# Fitting a nanobody to a DUF3168 protein

How do you grip a protein surface where several residues have no side chain at all? The site on this DUF3168 domain-containing protein, from an unclassified Rathayibacter, consists largely of strands and a loop rich in glycine. A binder faces exposed backbone and a few greasy side chains, bordered by arginines and aspartates.

Target sequence: MAELLAEPDLVDGLIDWLPERLEQNGAKATVSGRVEDAPHVRIVDTGGTDTRDGVLVGQQITLECFGRTLTESSRLMRVSSALIRSLVGEDYLPGVIVYRVGSLGGGANSADQVTKRNRYTRTLVVDTRLTAL

Starting nanobody: QVQLQESGGGVVGPGGSLRLACAFSGRTESVFALAWFRQTPGEERDFVAAINWSYGYTSYGDFVEGRFTITRDNAKNTVNLQMNFLKPEDTADYYCAALLDDDEDGEYKYWGQGTQVTVSS

The two are predicted to dock like this:
Amino acid sequence: MAELLAEPDLVDGLIDWLPERLEQNGAKATVSGRVEDAPHVRIVDTGGTDTRDGVLVGQQITLECFGRTLTESSRLMRVSSALIRSLVGEDYLPGVIVYRVGSLGGGANSADQVTKRNRYTRTLVVDTRLTAL
Amino acid sequence: QVQLQESGGGVVGPGGSLRLACAFSGRTESVFALAWFRQTPGEERDFVAAINWSYGYTSYGDFVEGRFTITRDNAKNTVNLQMNFLKPEDTADYYCAALLDDDEDGEYKYWGQGTQVTVSS
């Protein structure tokens, strides 16, 4: 059977990697794919995955940053974004090489309508490469 | 190095529709994303929608609630915002903005002059 190629599990890698880095940068928070109590960063795959040149893949993720205050949520968003951008050209995530990170949406104050939580969101497109399954 | 020009604003009744367009020129090969923002006097700008230029991925502000659609035409270097079911609170100046591949802080730095949208009965 031919070798199958797929996008790397970027979100799971980020969920495992980001909490320690946030703490090291004075922005301690839990990180997962679910909405949780502040301080918390939710990372969600919010777009399809497209390939370029047969091996490069752009993956869209959204950061939802919940703070105990609006200021904390904004800081979580800015620090998380910067940490994710710092992956460019590095092998810090096992099995994932990040070639480029760019913001798709502006940092938006968007209170959760149901819970009234302090929230800032940012959507990133992250260029990686296909890997063997 | 990128120039942006909005068009399509106007006056419409509640529940109506408008289609905004943004043409961009200059370093078009360096564009990472195009976005729409809006602003009312005395308030901060609100993110409306964005589209990634290479992949076509889109993102919307929460208040959009499925009423707006951003699309692109790579051949014409244009981005459109179809706005449906317009409400009085959608009244604002709408700005097209661009983010280039080499803008490392992730902030939109190139802006058009804006186009006014007024929703009134």

Every structure here is computed, and so is every verdict on whether binding rises, falls or holds; nothing is measured. Numbering runs sequentially along each chain, not by an antibody scheme. Substitutions are always in the nanobody, and each mutant is compared with the template, the best design up to that point.

## 1. p.Glu104Asp

Glu104 in CDR3 hydrogen-bonds through its backbone to target Arg85. What happens if its side chain is shortened?

Predicted affinity is essentially unchanged, and the template stays. Aspartate keeps the same bond, as we might expect of a contact made by the main chain.

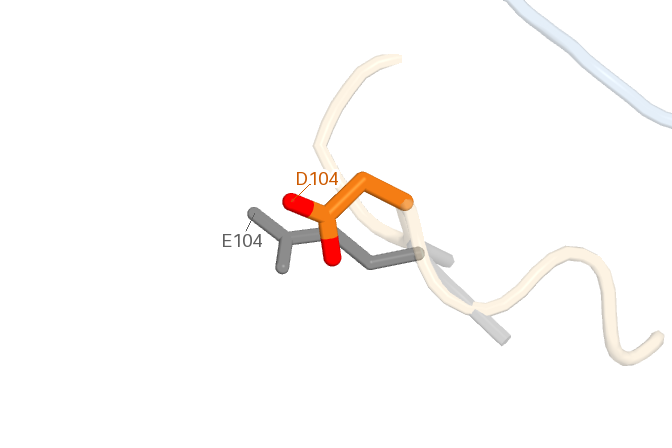
In p.Glu104Asp the old side chain is gray and the new one orange; target residues, blue in these close-ups, are too distant to appear. In every panel, a dashed line is a polar contact in that particular model; the text counts only contacts that most of the models share.

## 2. p.Asn52Asp and p.Tyr57Phe

In CDR2, Asn52 touches target Val125. Tyr57 lies against target Gly48, Gly58, Gln60 and Val125, and hydrogen-bonds to the backbone of Gly48, Asp50 and Gly58. What comes of adding a charge and removing that hydroxyl?

The mutant comes out ahead in the prediction and becomes the template. Asp52 still touches Val125. Phe57 gives up the hydrogen bonds but spreads onto target Gly47, Thr49, Asp50 and Gln59, while binder Asp62 loses its salt bridge to target Arg119. A plain ring may sit well on this flat backbone, though either substitution could account for the gain.

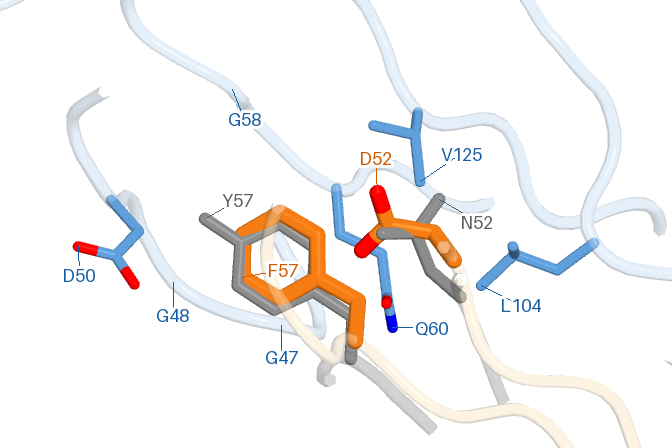
The p.Tyr57Phe and p.Asn52Asp substitutions appear with target residues including Gly48, Gly58, Gln60 and Val125.

## 3. p.Asp102Glu

Asp102 in CDR3 has no lasting contact with the target. Does a longer acid change anything?

The prediction stays level, so the template is retained. Glutamate finds no steady partner either, and the charge is the same.

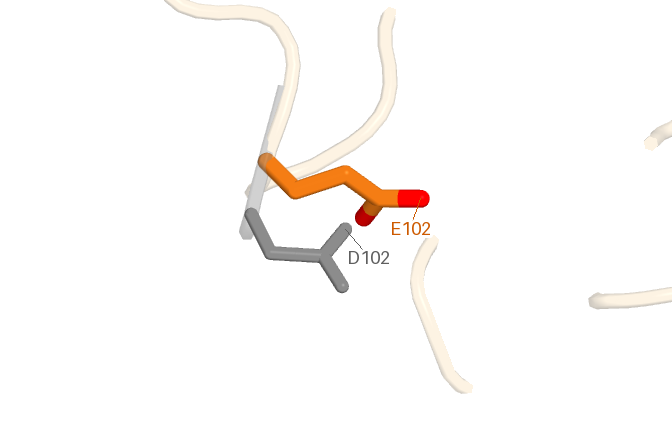
The p.Asp102Glu substitution is shown with no target residue near enough to draw.

## 4. p.Ser54Tyr

Ser54 in CDR2 touches target Arg52 and hydrogen-bonds to both it and Arg100. How does a large ring fare here?

Binding is predicted to stay about the same, and the template stands. Tyrosine rests against Arg52 without either hydrogen bond, and the salt bridge from binder Asp62 to target Arg119 returns. These changes may offset each other.

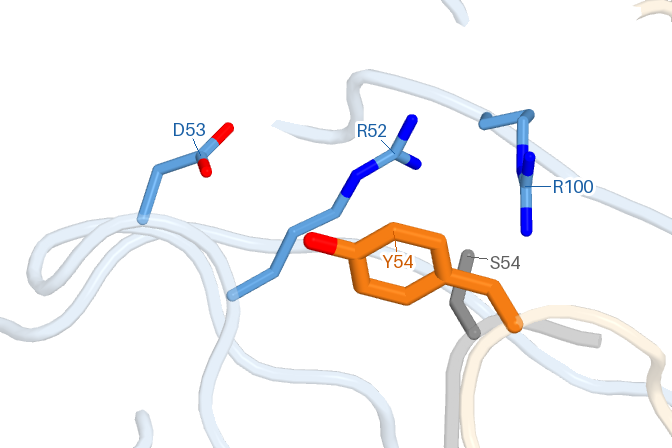
The p.Ser54Tyr substitution is shown beside target Arg52, Asp53 and Arg100.

## 5. p.Ala33Ser, p.Asp52Leu and p.Gly106Asp

Ala33 in CDR1 grazes target Leu104, Asp52 touches target Val125, and Gly106 in CDR3 has no steady partner. What if all three change together?

Predicted affinity decreases sharply, and we keep the template. The nanobody can no longer be placed reliably, so there are no new contacts to read, and this mutant alone cannot tell us which substitution is responsible.

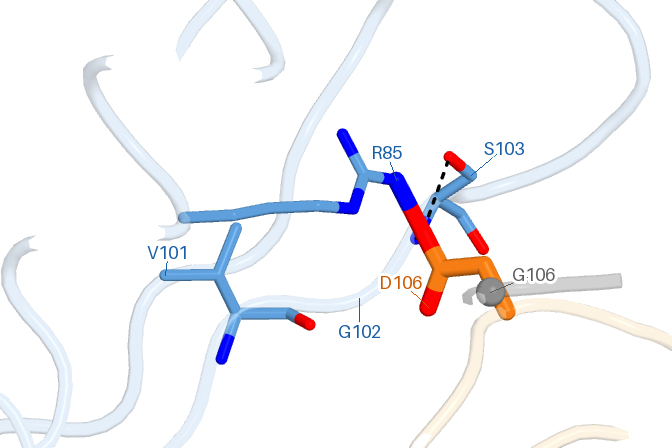
The p.Gly106Asp substitution is shown with target Arg85, Val101, Gly102 and Ser103.

## 6. p.Ala50Glu, p.Phe57Val and p.Tyr108Phe

Ala50 in CDR2 meets target Leu104, Phe57 covers the glycine-rich strands, and Tyr108 in CDR3 hydrogen-bonds to the backbone of that same leucine. What do an acid, a smaller hydrophobe and a missing hydroxyl add up to?

The combination is expected to hurt badly and is dropped. No dependable complex emerges. A charge beside leucine, lost ring coverage and a lost hydrogen bond are all plausible causes.

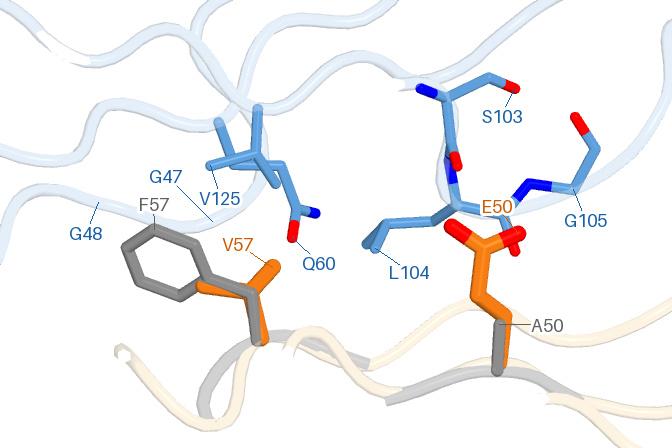
With the mutant laid onto the template's pose, p.Phe57Val and p.Ala50Glu appear near target Gly48, Gln60, Leu104 and Val125.

## 7. p.Asp52Thr and p.Asp101Arg

Asp52 sits against target Val125, while Asp101 in CDR3 forms a salt bridge with target Arg100. What follows from replacing both acids?

The mutant comes out far behind in the prediction, leaving the template in place. Its binding position is uncertain. An arginine facing target Arg100 would turn attraction into repulsion, but the threonine may contribute too.

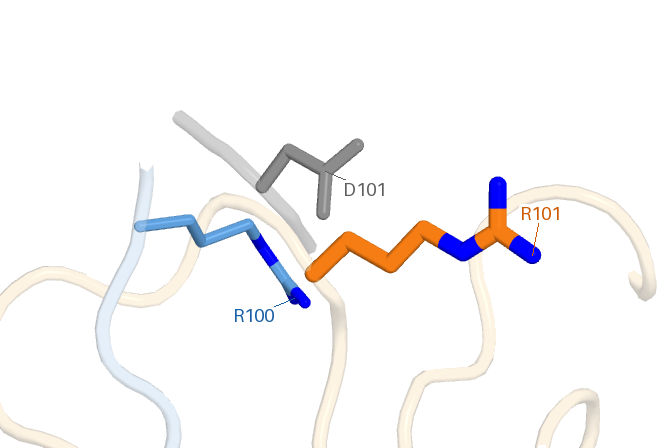
The p.Asp101Arg substitution is shown with target Arg100.

## 8. p.Tyr108Gln

Tyr108 hydrogen-bonds to the backbone of target Leu104. Can another polar side chain do its job?

Glutamine is predicted to weaken binding greatly and is not kept. The model finds no trustworthy arrangement. Being shorter and more flexible, glutamine probably cannot hold a bonding group where the ring holds its hydroxyl.

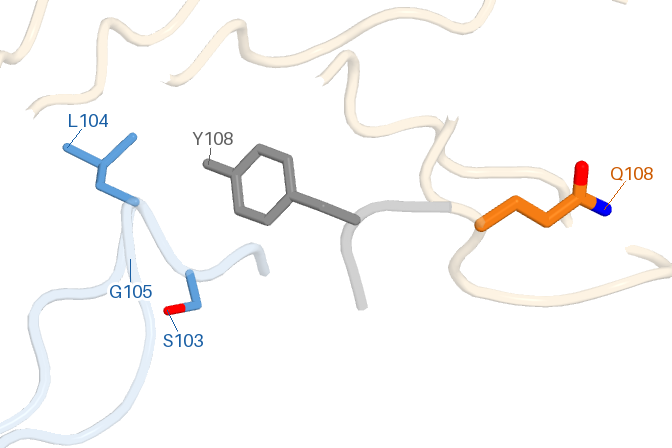
Laid onto the template's pose, p.Tyr108Gln appears with target Ser103, Leu104 and Gly105.

## 9. p.Asp52Leu

Asp52 touches a hydrophobic residue, target Val125. How does leucine fare when it is the only substitution?

Predicted affinity decreases steeply, and the template is unchanged. With no credible complex to inspect, we can only infer that the site needs something compact and polar, perhaps because target Arg100 is nearby. This substitution would be enough to explain mutant 5.

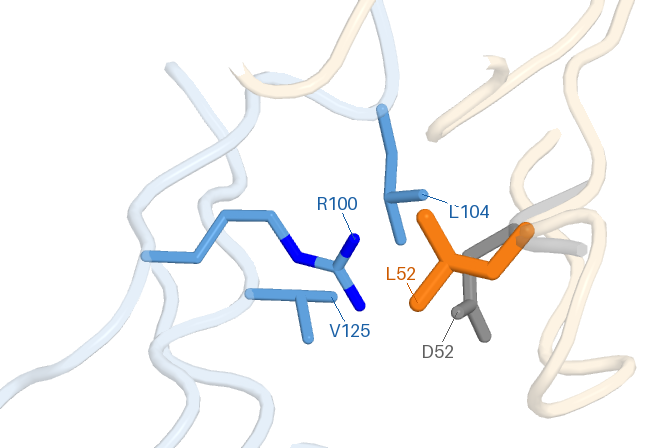
The p.Asp52Leu substitution is shown among target Arg100, Leu104 and Val125.

## 10. p.Ser59Arg

Ser59 in CDR2 lies against target Leu104. What does a long, basic side chain do here?

It is expected to make little difference, so serine stays. Arginine retains the Leu104 contact and also touches and hydrogen-bonds to target Thr123. The cost of immobilizing a flexible side chain may cancel that benefit.

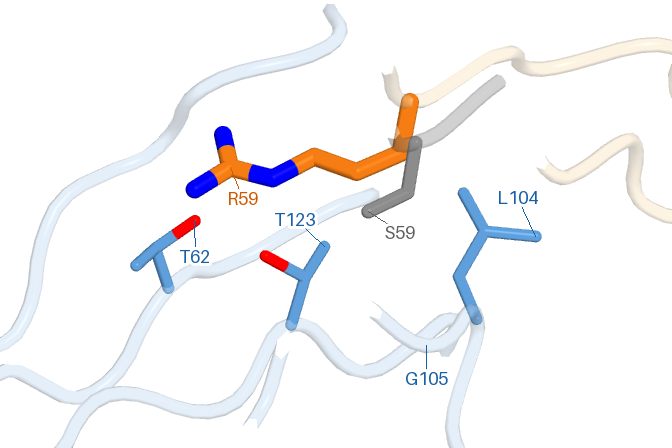
The p.Ser59Arg substitution is shown with target Thr62, Leu104, Gly105 and Thr123.

## 11. p.Asp52Ile

Consider again Asp52 and its neighbor, target Val125. Does isoleucine, which branches closer to the backbone, behave differently from leucine?

It comes out far behind the template in the prediction and is discarded. The complex is again poorly defined. Two hydrophobic shapes give the same result, which suggests that polarity or small size matters more here than a greasy match to valine.

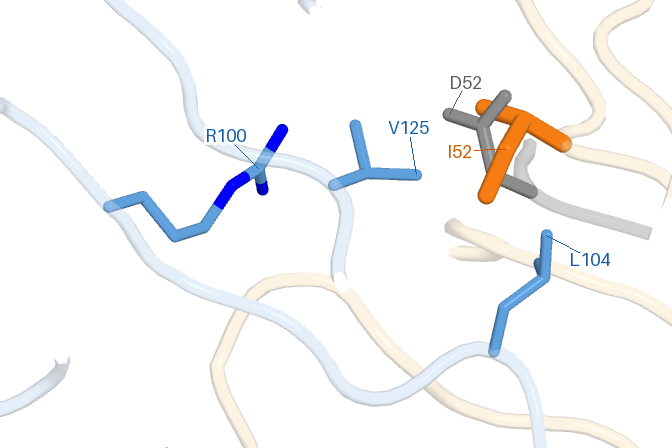
The p.Asp52Ile substitution is shown among target Arg100, Leu104 and Val125.

## 12. p.Tyr55Gln

Tyr55 in CDR2 contacts target Asp50, Arg52, Gly58, Val125 and Asp127, hydrogen-bonding to Asp127 and the Gly58 backbone. What happens when an amide replaces its ring?

The substitution is expected to hurt severely, so the template keeps tyrosine. No convincing placement remains. Glutamine can form hydrogen bonds, but probably cannot supply the broad surface and reach as well.

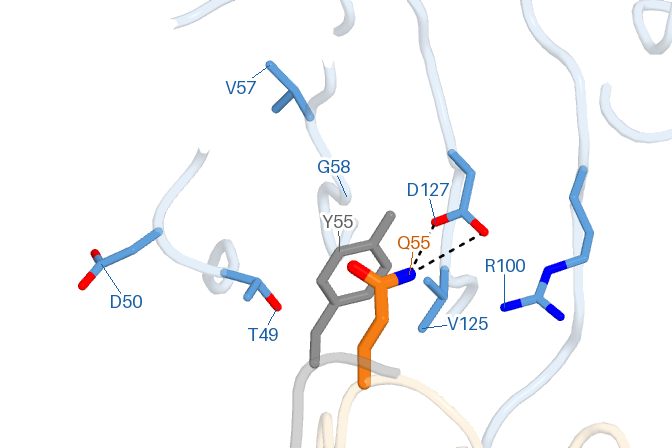
The p.Tyr55Gln substitution appears with target residues including Asp50, Gly58, Val125 and Asp127.

## 13. p.Ala33Ser

Ala33 only brushes target Leu104. What does adding a hydroxyl do on its own?

Predicted affinity increases, and this mutant becomes the template. Ser33 hydrogen-bonds to the backbone of target Ser103. In CDR3, Leu99 now reaches target Gly102, and the Gly106 backbone also bonds to Ser103. The small hydroxyl seems to satisfy exposed backbone and help seat the neighboring loop, a benefit hidden in mutant 5.

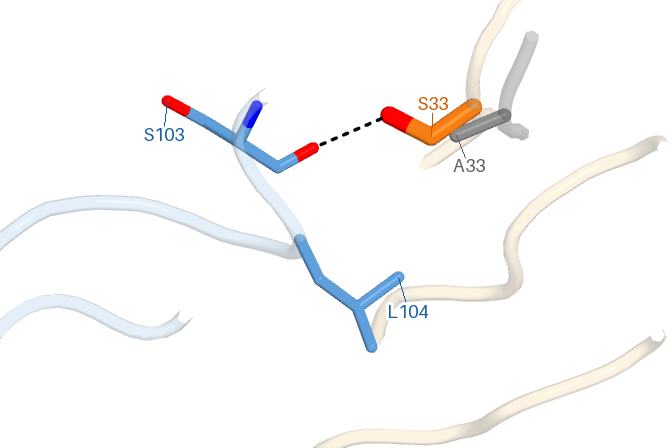
The p.Ala33Ser substitution is shown beside target Ser103 and Leu104.

## 14. p.Ser33Met, p.Ala50Phe and p.Asp52Phe

Ser33 bonds to the target's Ser103 backbone, Ala50 touches its Leu104, and Asp52 its Val125. What if these small residues all become large hydrophobes?

Together they are predicted to weaken binding drastically, and none is carried forward. The docking becomes unreliable. Crowding and lost polar groups are likely reasons, although we cannot apportion the effect.

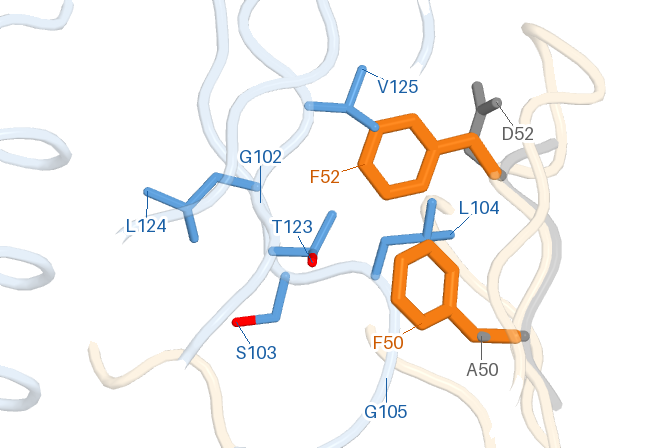
With the mutant laid onto the template's pose, p.Asp52Phe and p.Ala50Phe appear near target Ser103, Leu104, Thr123 and Val125.

## 15. p.Asp52Leu, p.Leu99Asp and p.Gly106Asp

Asp52 meets target Val125, Leu99 covers target Gly102 and Ser103, and the Gly106 backbone bonds to that serine. How does trading one acid in CDR2 for two in CDR3 work out?

Predicted affinity decreases heavily, and the template holds. The model settles on no reliable complex. Since leucine at 52 is already damaging alone, we learn little about the new aspartates.

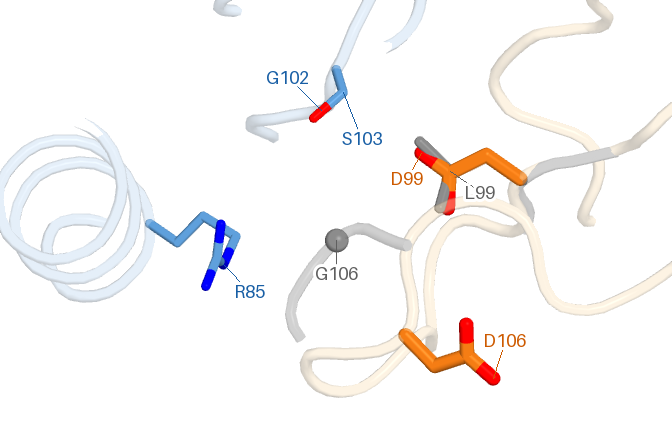
Laid onto the template's pose, p.Gly106Asp and p.Leu99Asp appear with target Arg85, Gly102 and Ser103.

## 16. p.Tyr55Ile, p.Asp105Glu and p.Gly106Phe

Tyr55 reaches from target Asp50 to Asp127, while the backbones of Asp105 and Gly106 bond to target Arg85 and Ser103, respectively. What results from removing a ring in CDR2, adding one in CDR3 and lengthening an acid?

The mutant comes out behind in the prediction and is set aside. Ile55 still touches target Asp50, Arg52 and Gly58, but loses Val125, Asp127 and the hydrogen bonds. Glu105 merely skims target Arg122. Phe106 makes broad contact, including target Ser81, Arg85, Val101 and Leu124, yet both CDR3 backbone bonds vanish, as does the bond from binder Ser54 to target Arg100. The added surface apparently fails to repay these losses.

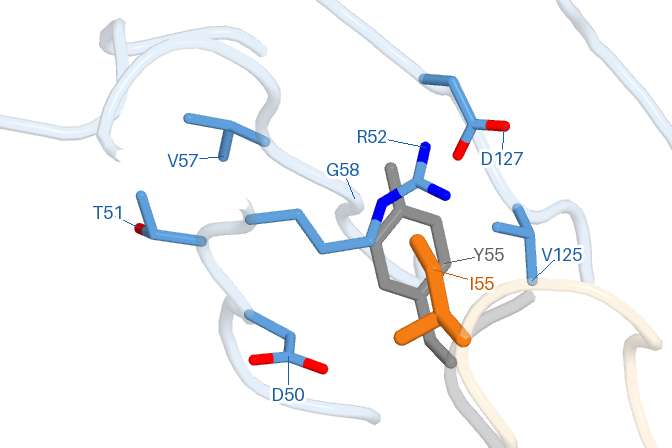
The p.Tyr55Ile substitution appears with target residues including Asp50, Arg52, Gly58 and Asp127.

## 17. p.Val31Ile, p.Ser54Thr and p.Lys109His

Val31 in CDR1 and Lys109 in CDR3 have no steady target contacts, while Ser54 hydrogen-bonds to target Arg52 and Arg100. What do these modest changes do together?

They are predicted to strengthen binding, and all three enter the template. Thr54 keeps the Arg100 bond and rests against Arg52 without bonding to it. Ile31 and His109 find no lasting partners. The contacts do not explain the gain, and no single substitution can take the credit.

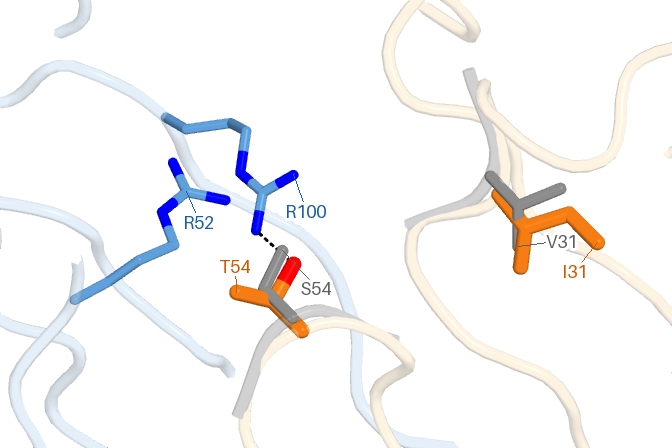
The p.Ser54Thr and p.Val31Ile substitutions are shown with target Arg52 and Arg100.

## What does this target want?

Mutant 17 is the best design overall, carrying p.Val31Ile, p.Ala33Ser, p.Asn52Asp, p.Ser54Thr, p.Tyr57Phe and p.Lys109His. It comes out far ahead of the starting nanobody in the prediction, with moderate confidence in the modelled interface.

Final nanobody: QVQLQESGGGVVGPGGSLRLACAFSGRTESIFSLAWFRQTPGEERDFVAAIDWTYGFTSYGDFVEGRFTITRDNAKNTVNLQMNFLKPEDTADYYCAALLDDDEDGEYHYWGQGTQVTVSS

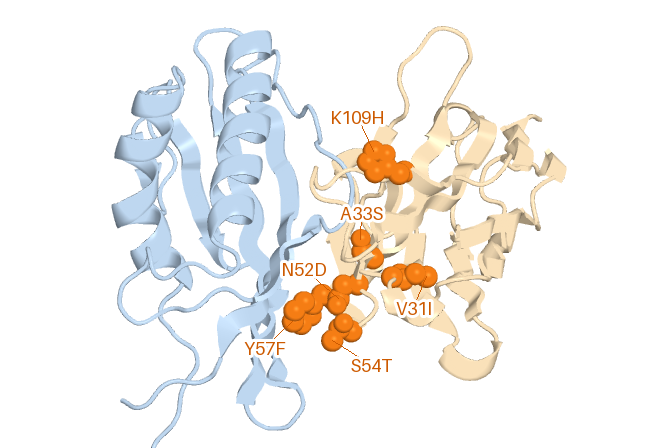
The final complex shows the target in pale blue and the binder in pale orange, with side chains that differ from the start as orange spheres.

The predictions favor rings laid across exposed backbone, with precisely placed hydroxyls. Binder Phe57 covers the strands around target Gly58, Tyr55 reaches target Asp127, and Tyr108 and the small Ser33 bond to the backbone around target Ser103. Position 52 does best with a compact polar residue, aspartate in the best design. Binder Asp101 and Glu107 pair with target Arg100 and Arg122, though neither is tested alone. Binder positions 54, 59, 102 and 104 tolerate the replacements tried.

The predictions argue against leucine or isoleucine at binder position 52 and against glutamine in place of Tyr55 or Tyr108. Less firmly, because the evidence comes from combined substitutions, they discourage bulk at 33 and 50, a positive charge at 101, and trading CDR3's backbone hydrogen bonds for extra contact area.